Q: What is the starting design, and how does it sit?

A: It is an antibody Fv against the sulfur carrier protein ThiS from Rhodobacterales.

Target: MTIVIELPATLRPYASGESRVALDGQDSFGEALDALVTRHPRLRKRLLTSSGAIYDFVGVFLNDRRLARDDMPDLTLADGDVVSFVPAMAGG

Starting design: VH: EVQLVESGAEVKKPGASVKVSCKASGYTFTDYYMHWVRQAPGQRLEWMGWIYPGSGNTKYSQKFQDRVTITRDTSASTAYMELSSLRSEDTAIYYCARNDLTHEEAQLLPGIKGFAYWGQGTLVTVSS VL: QSALTQPASVSGSPGQSITISCTGTSSDDVLDLGVSWFQQHPGKAPKLMLYDDDKRPSGVSSRFSGSKSGNTASLTISGLQAEDEADYYCSSPSESFTWVFGGGTKLTVL

Here is the predicted structure of the unmutated complex.
């Protein structure tokens, strides 16, 4: 199973410049997130609190649908899913 | 060179208001967040709030939100901080400071830059 | 609202290294987003010494270094000099796009 992470321009320097990261073998959103930050460790402090939760100001979309935070860790992913990180609430 | 020049010292009575100005030069005023930070004598720095001059949007510290108003005049490249209902404990030096975050950086990366540029500080004394 | 705890004072002798800590005091991980450090001499505005945990602005001596582990950030000053005697503050943004400063640490060079 392959899913794709789409990164906004501001985060790409922390993923070796990649705008899209393909991940194989992850069944849940929590697993995909772990795989993403394992491949690109510099993304961890830009996306995740020290407890592993995504920062409140970061919005997460699955195939253009915004995800609810309570559902994220165990959310089941499907082949070809696209996960996008965007600002949830702009600071200005 | 980036410069922030604040208005002169003020003496106020309790219950009055004060409005401190901060004139920016050497950069595009509308592109960077401007913050206000105060320091009472012998006390810690306290963050009061910010304005994004490009939009006029503001955010305030919960401590000050009922009494502080931050504004700007983009044609004058000047930010303002007004504090109302002054008390003796509002005696402090009031600084403007530019956070080096661009608007785009602030939306996802609020901690990647610091406050490299500060005004000289404005002493506000509140006494009867 | 989150707060940052610093020791009230630290001291060291010329040539030694000293470390100043900055610890988050709430269940919010307020230090995760990037910590800045400021030096303030009496009567002067704060000067940015470090940002984003360990980055130095142009013109700041390499004697100043930063680190972060868990919910504690640290400023280390090596080769301590008399002019390093000052107040030091940490600062961090919150998840709600507000900022907080630590209580400050007075460094004395003996």

All structures and binding outcomes here are computed, not measured. Numbering runs sequentially along each chain; binder residues carry VH or VL, and unprefixed residues are the target's.

CDR-H3 lies across a largely nonpolar patch, with VH L108 against P8, L11, V58 and P87. Other VH loops meet the tail at G91 and G92, while VL covers Y55 and F57 and offers acids to K45 and R46.

Q: What happens with VH L108I and VL D52P?

A: Predicted affinity is far lower. The leucine sat in the nonpolar patch, and the CDR-L2 aspartate formed salt bridges with K45 and R46. Isoleucine branches closer to the backbone and proline has no charge, so either could be responsible. No reliable pose emerges to show new contacts.

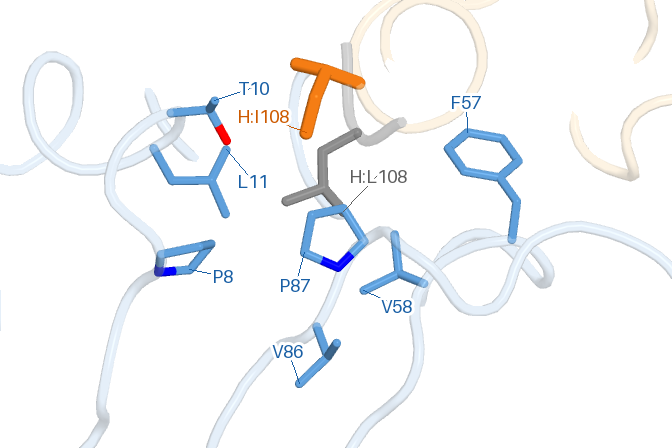
VH L108I near target P8, L11, V58 and P87, with the old side chain gray, the new one orange and target residues blue. Dashes in these pictures mark polar contacts in a single prediction; the text follows the consensus of the predictions, so the two can differ.

Q: And VL D32Y with VL D52E?

A: Predicted affinity falls. VL D32, in CDR-L1, touched T49, S50 and Y55 and hydrogen-bonded to the S50 backbone. Tyrosine may be too bulky there, and glutamate keeps the charge at VL 52 but changes its reach. The pose is too uncertain to test either idea.

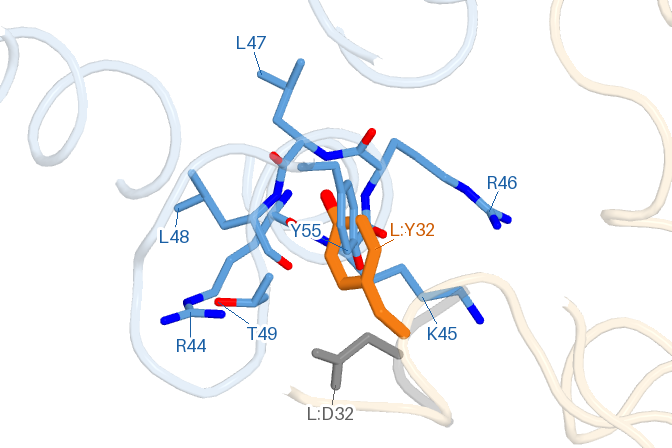
VL D32Y laid onto the earlier pose, near target K45, T49 and Y55.

Q: How do VH H103K and VH P110Y fare?

A: Predicted affinity drops sharply, with no dependable pose. In CDR-H3, the histidine only grazed G92, while the proline rested on F57. Proline restricts the backbone, so replacing it may unsettle the loop, though the added lysine could also matter.

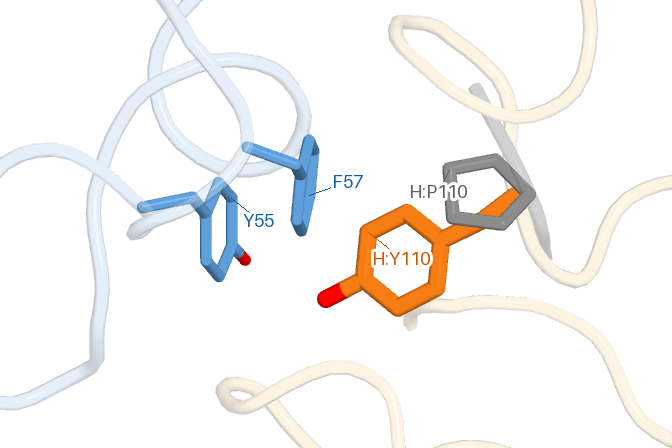
VH P110Y beside target Y55 and F57.

Q: What about VH L108S and VL D52S?

A: This design has much lower predicted affinity and cannot be placed confidently. Small, neutral serines plausibly give up both the leucine's nonpolar packing and the aspartate's salt bridges.

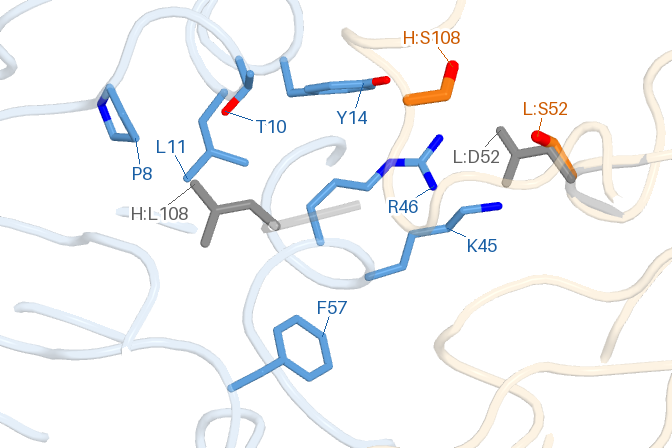
VH L108S and VL D52S laid onto the earlier pose, near target L11, K45 and R46.

Q: What comes of VH L108A with VH I112T?

A: Predicted affinity falls steeply. Alanine probably leaves the leucine's space unfilled, and threonine makes a CDR-H3 position that brushed Y14 and R46 more polar. The new contacts are unresolved.

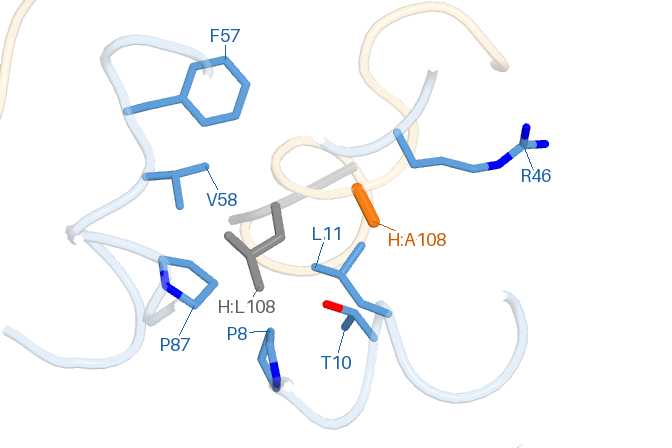
VH L108A near target P8, L11, V58 and P87.

Q: And VL D29L with VL D32E?

A: Predicted affinity is lower. Both CDR-L1 aspartates hydrogen-bonded to S50. Leucine's side chain cannot do that, and glutamate may overreach, but there is no trustworthy pose to check.

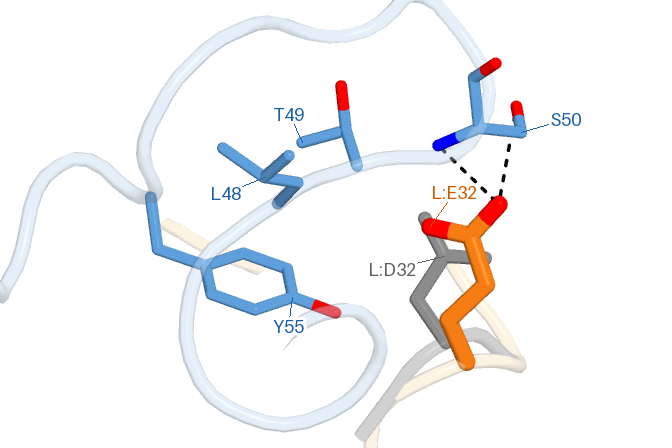
VL D32E near target T49, S50 and Y55.

Q: What do VH Y33R and VH L109Y do?

A: They bring a large fall in predicted affinity and an uncertain pose. VH Y33, in CDR-H1, lay against G92 and bonded to its backbone; VH L109, in CDR-H3, touched T10, L11, Y14 and R46. A new charge by the tail or a bulky ring against these helical residues could be the cause.

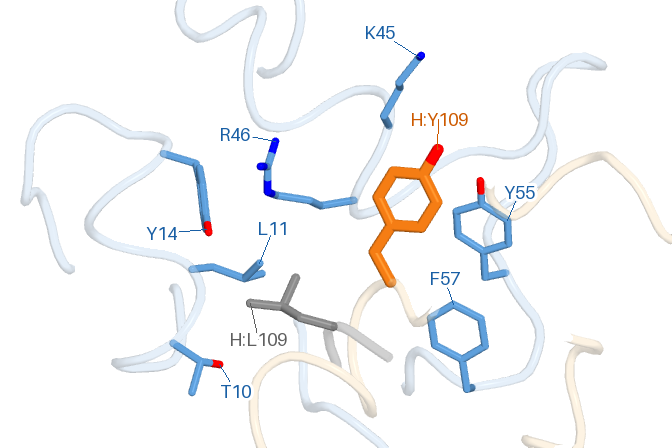
VH L109Y near target T10, L11, Y14 and R46.

Q: How about VL L33Y and VL D53F?

A: Predicted affinity is far lower. The CDR-L1 leucine nestled against Y55 and F57, and the CDR-L2 aspartate paired with K45. Tyrosine may crowd those rings, and phenylalanine cannot form a salt bridge. No clear placement is found.

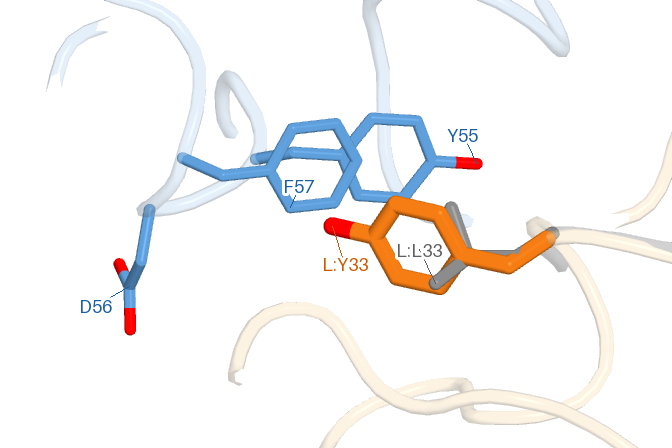
VL L33Y laid onto the earlier pose, near target Y55, D56 and F57.

Q: What follows from VH W50D and VH L108R?

A: Predicted affinity falls a long way, without a credible pose. Aspartate removes the broad CDR-H2 ring that lay against G91 and G92, and arginine brings charge to the nonpolar patch. Both are plausibly costly.

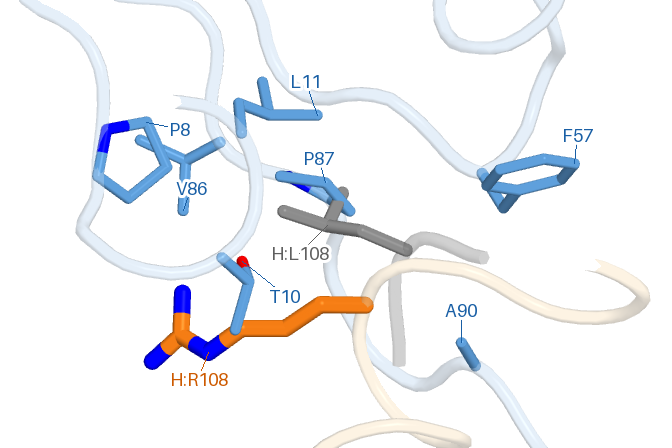
VH L108R near target P8, L11 and P87.

Q: And VH N57K with VH L108N?

A: Predicted affinity is much lower. Lysine adds length and charge where the CDR-H2 asparagine touched G92. Asparagine at VH 108 is near leucine's size but polar, which probably suits the patch poorly. The binding geometry is left uncertain.

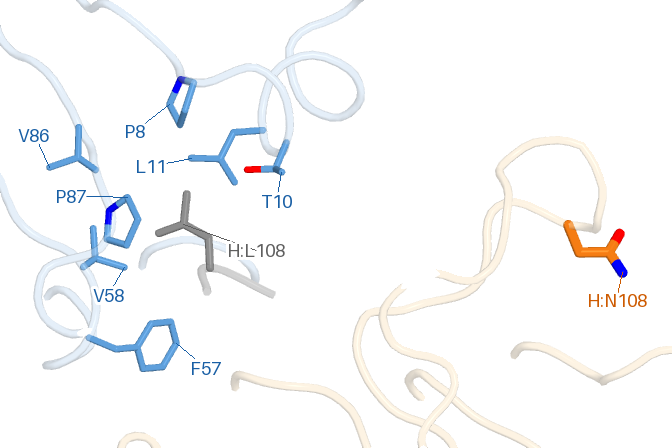
VH L108N laid onto the earlier pose, near target P8, L11, V58 and P87.

Q: What about VH P110Y with VH I112W?

A: Predicted affinity drops steeply, and no firm pose results. Large rings replace the proline on F57 and the isoleucine near Y14 and R46, perhaps distorting CDR-H3. Both designs with VH P110Y fare badly, though neither isolates it.

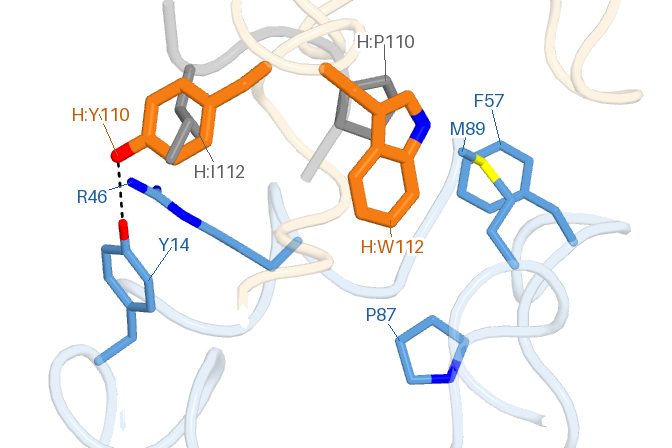
VH P110Y and VH I112W near target Y14, R46 and F57.

Q: How do VH Q107E and VH L108F fare?

A: Predicted affinity rises, and this design replaces the start as the incumbent. Phenylalanine keeps the leucine's contacts and also reaches F85 and V86 on a target strand, suggesting that the patch has room for a larger hydrophobe. The glutamine touched P87 and A90; glutamate touches P87 and M89 and hydrogen-bonds to the backbone of A88, M89 and A90, as suits a carboxylate facing amide groups.

Elsewhere, VH Y33 now bonds to the A90 backbone, VH Y52 meets A90, and VH W50 gains M89 while losing G92. VL D32 loses T49 and its S50 backbone bond. The two swaps cannot be credited separately.

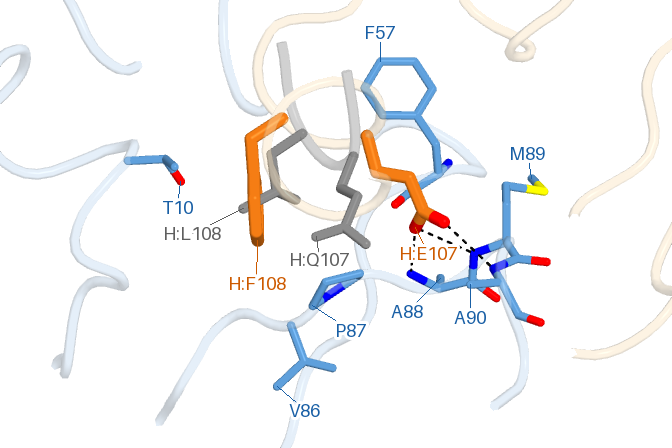
VH L108F and VH Q107E near target V86, P87, A88, M89 and A90.

Q: What happens on adding VH L101G and VL S96H?

A: Predicted affinity is higher, so both swaps join the incumbent. In CDR-L3, serine barely reached D56 and F57, whereas the longer histidine hydrogen-bonds to D56. That bond may help, but glycine could also alter CDR-H3 flexibility, even though neither residue at VH 101 steadily contacts the target.

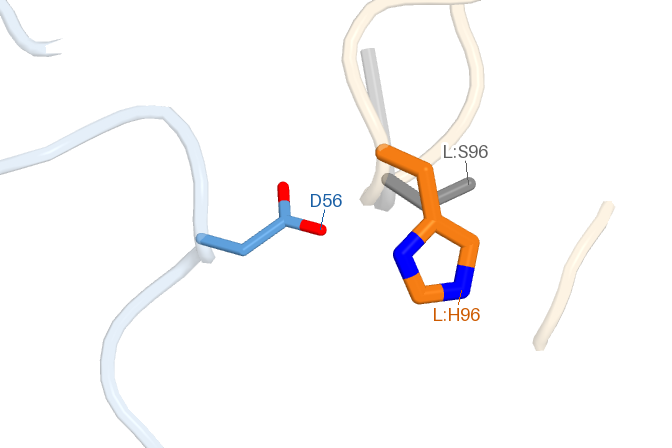
VL S96H beside target D56.

Q: And VH L109Y with VL F97I?

A: Predicted affinity falls relative to the incumbent. Leucine touched Y14 and R46; tyrosine trades Y14 for K45. In CDR-L3, isoleucine keeps the phenylalanine's partners, F57 and M89. VH E104 and VH E107 gain contact with T10, but VH Y33, VH Y52 and VH S55 lose their hold on A90, suggesting a looser grip on the tail.

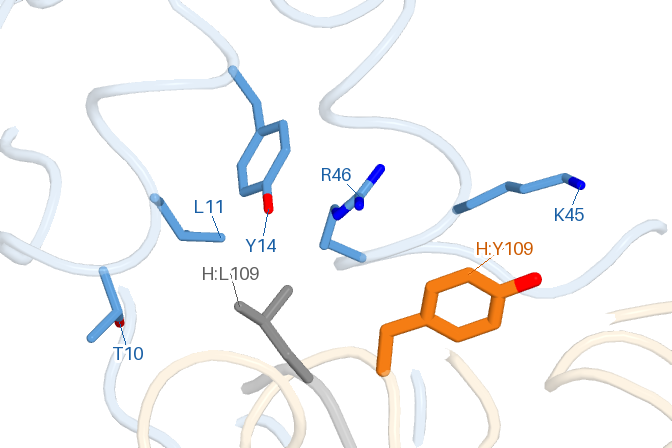
VH L109Y near target Y14, K45 and R46.

Q: What do VH S55V and VL S27V do?

A: Predicted affinity is lower. The CDR-H2 serine bonded to the A90 backbone; valine lacks the hydroxyl and only skims A90, and the bond from VH Y33 also disappears. These losses are the likelier explanation, since CDR-L1 position 27 has no steady contact either way, but an indirect effect remains possible.

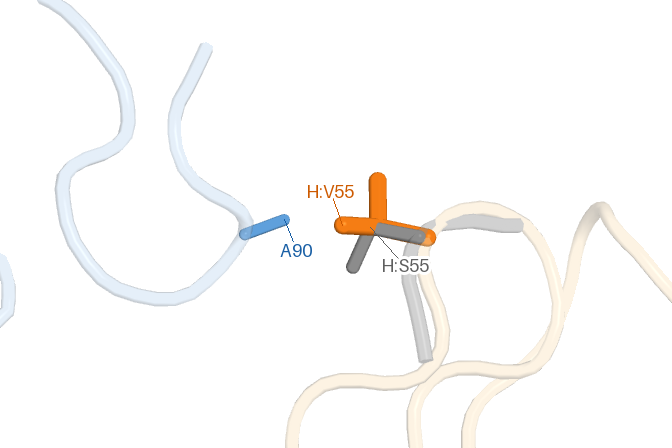
VH S55V beside target A90.

Q: How about VH L109W and VL E95S?

A: Predicted affinity falls. Like tyrosine, tryptophan exchanges Y14 for K45 while keeping R46, hinting that large rings sit poorly here. In CDR-L3, the shorter serine keeps the glutamate's contact with Y55 but loses T49. VL D29 gains T49 and bonds to S50, while VL D32 stops packing against K45. Either swap could account for the fall.

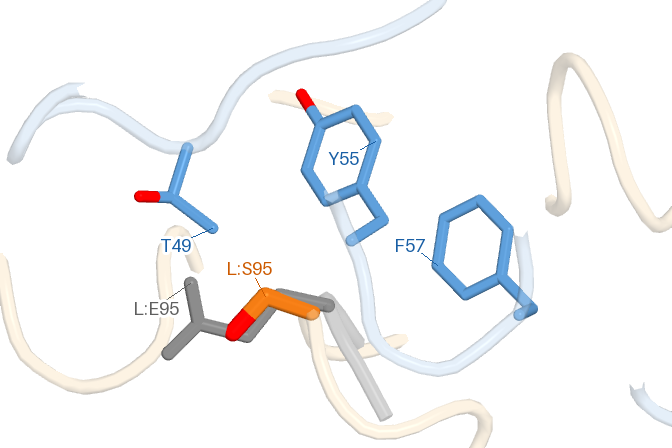
VL E95S near target T49, Y55 and F57.

Q: Which design is best overall?

A: The one carrying VH L101G, VH Q107E, VH L108F and VL S96H. Its predicted affinity is far higher than the start's, and its modelled interface is moderately confident.

Final design: VH: EVQLVESGAEVKKPGASVKVSCKASGYTFTDYYMHWVRQAPGQRLEWMGWIYPGSGNTKYSQKFQDRVTITRDTSASTAYMELSSLRSEDTAIYYCARNDGTHEEAEFLPGIKGFAYWGQGTLVTVSS VL: QSALTQPASVSGSPGQSITISCTGTSSDDVLDLGVSWFQQHPGKAPKLMLYDDDKRPSGVSSRFSGSKSGNTASLTISGLQAEDEADYYCSSPSEHFTWVFGGGTKLTVL

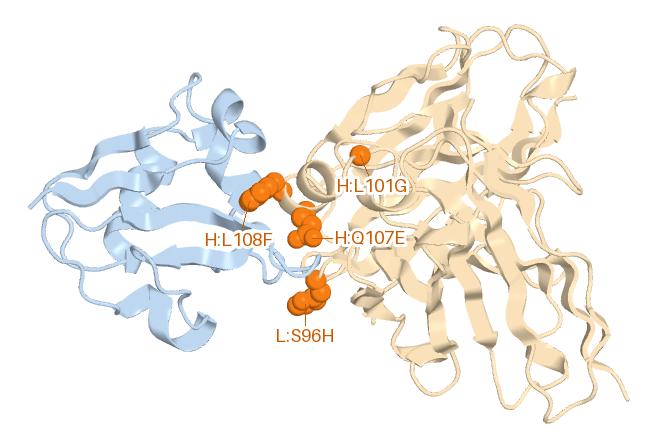
The final complex, with the target pale blue, the binder pale orange and side chains that differ from the start as orange spheres.

Q: What does this target want from a binder?

A: The predictions favor a large aromatic hydrophobe at VH 108, filling the patch around P8, L11, V58 and F85 to P87, together with glutamate at VH 107 for the tail backbone. Hydroxyls at VH 33 and VH 55 hold A90, and histidine at VL 96 reaches D56. They also favor keeping VH W50 on M89, VH L109 on Y14, VH P110 and VL L33 on F57, and VL acids near K45.

They disfavor small, polar, charged or beta-branched residues at VH 108, large rings at VH 109 or VH 110, and losing hydrogen bonds to the tail. Every design changes two residues at once, so each single-position preference remains an inference.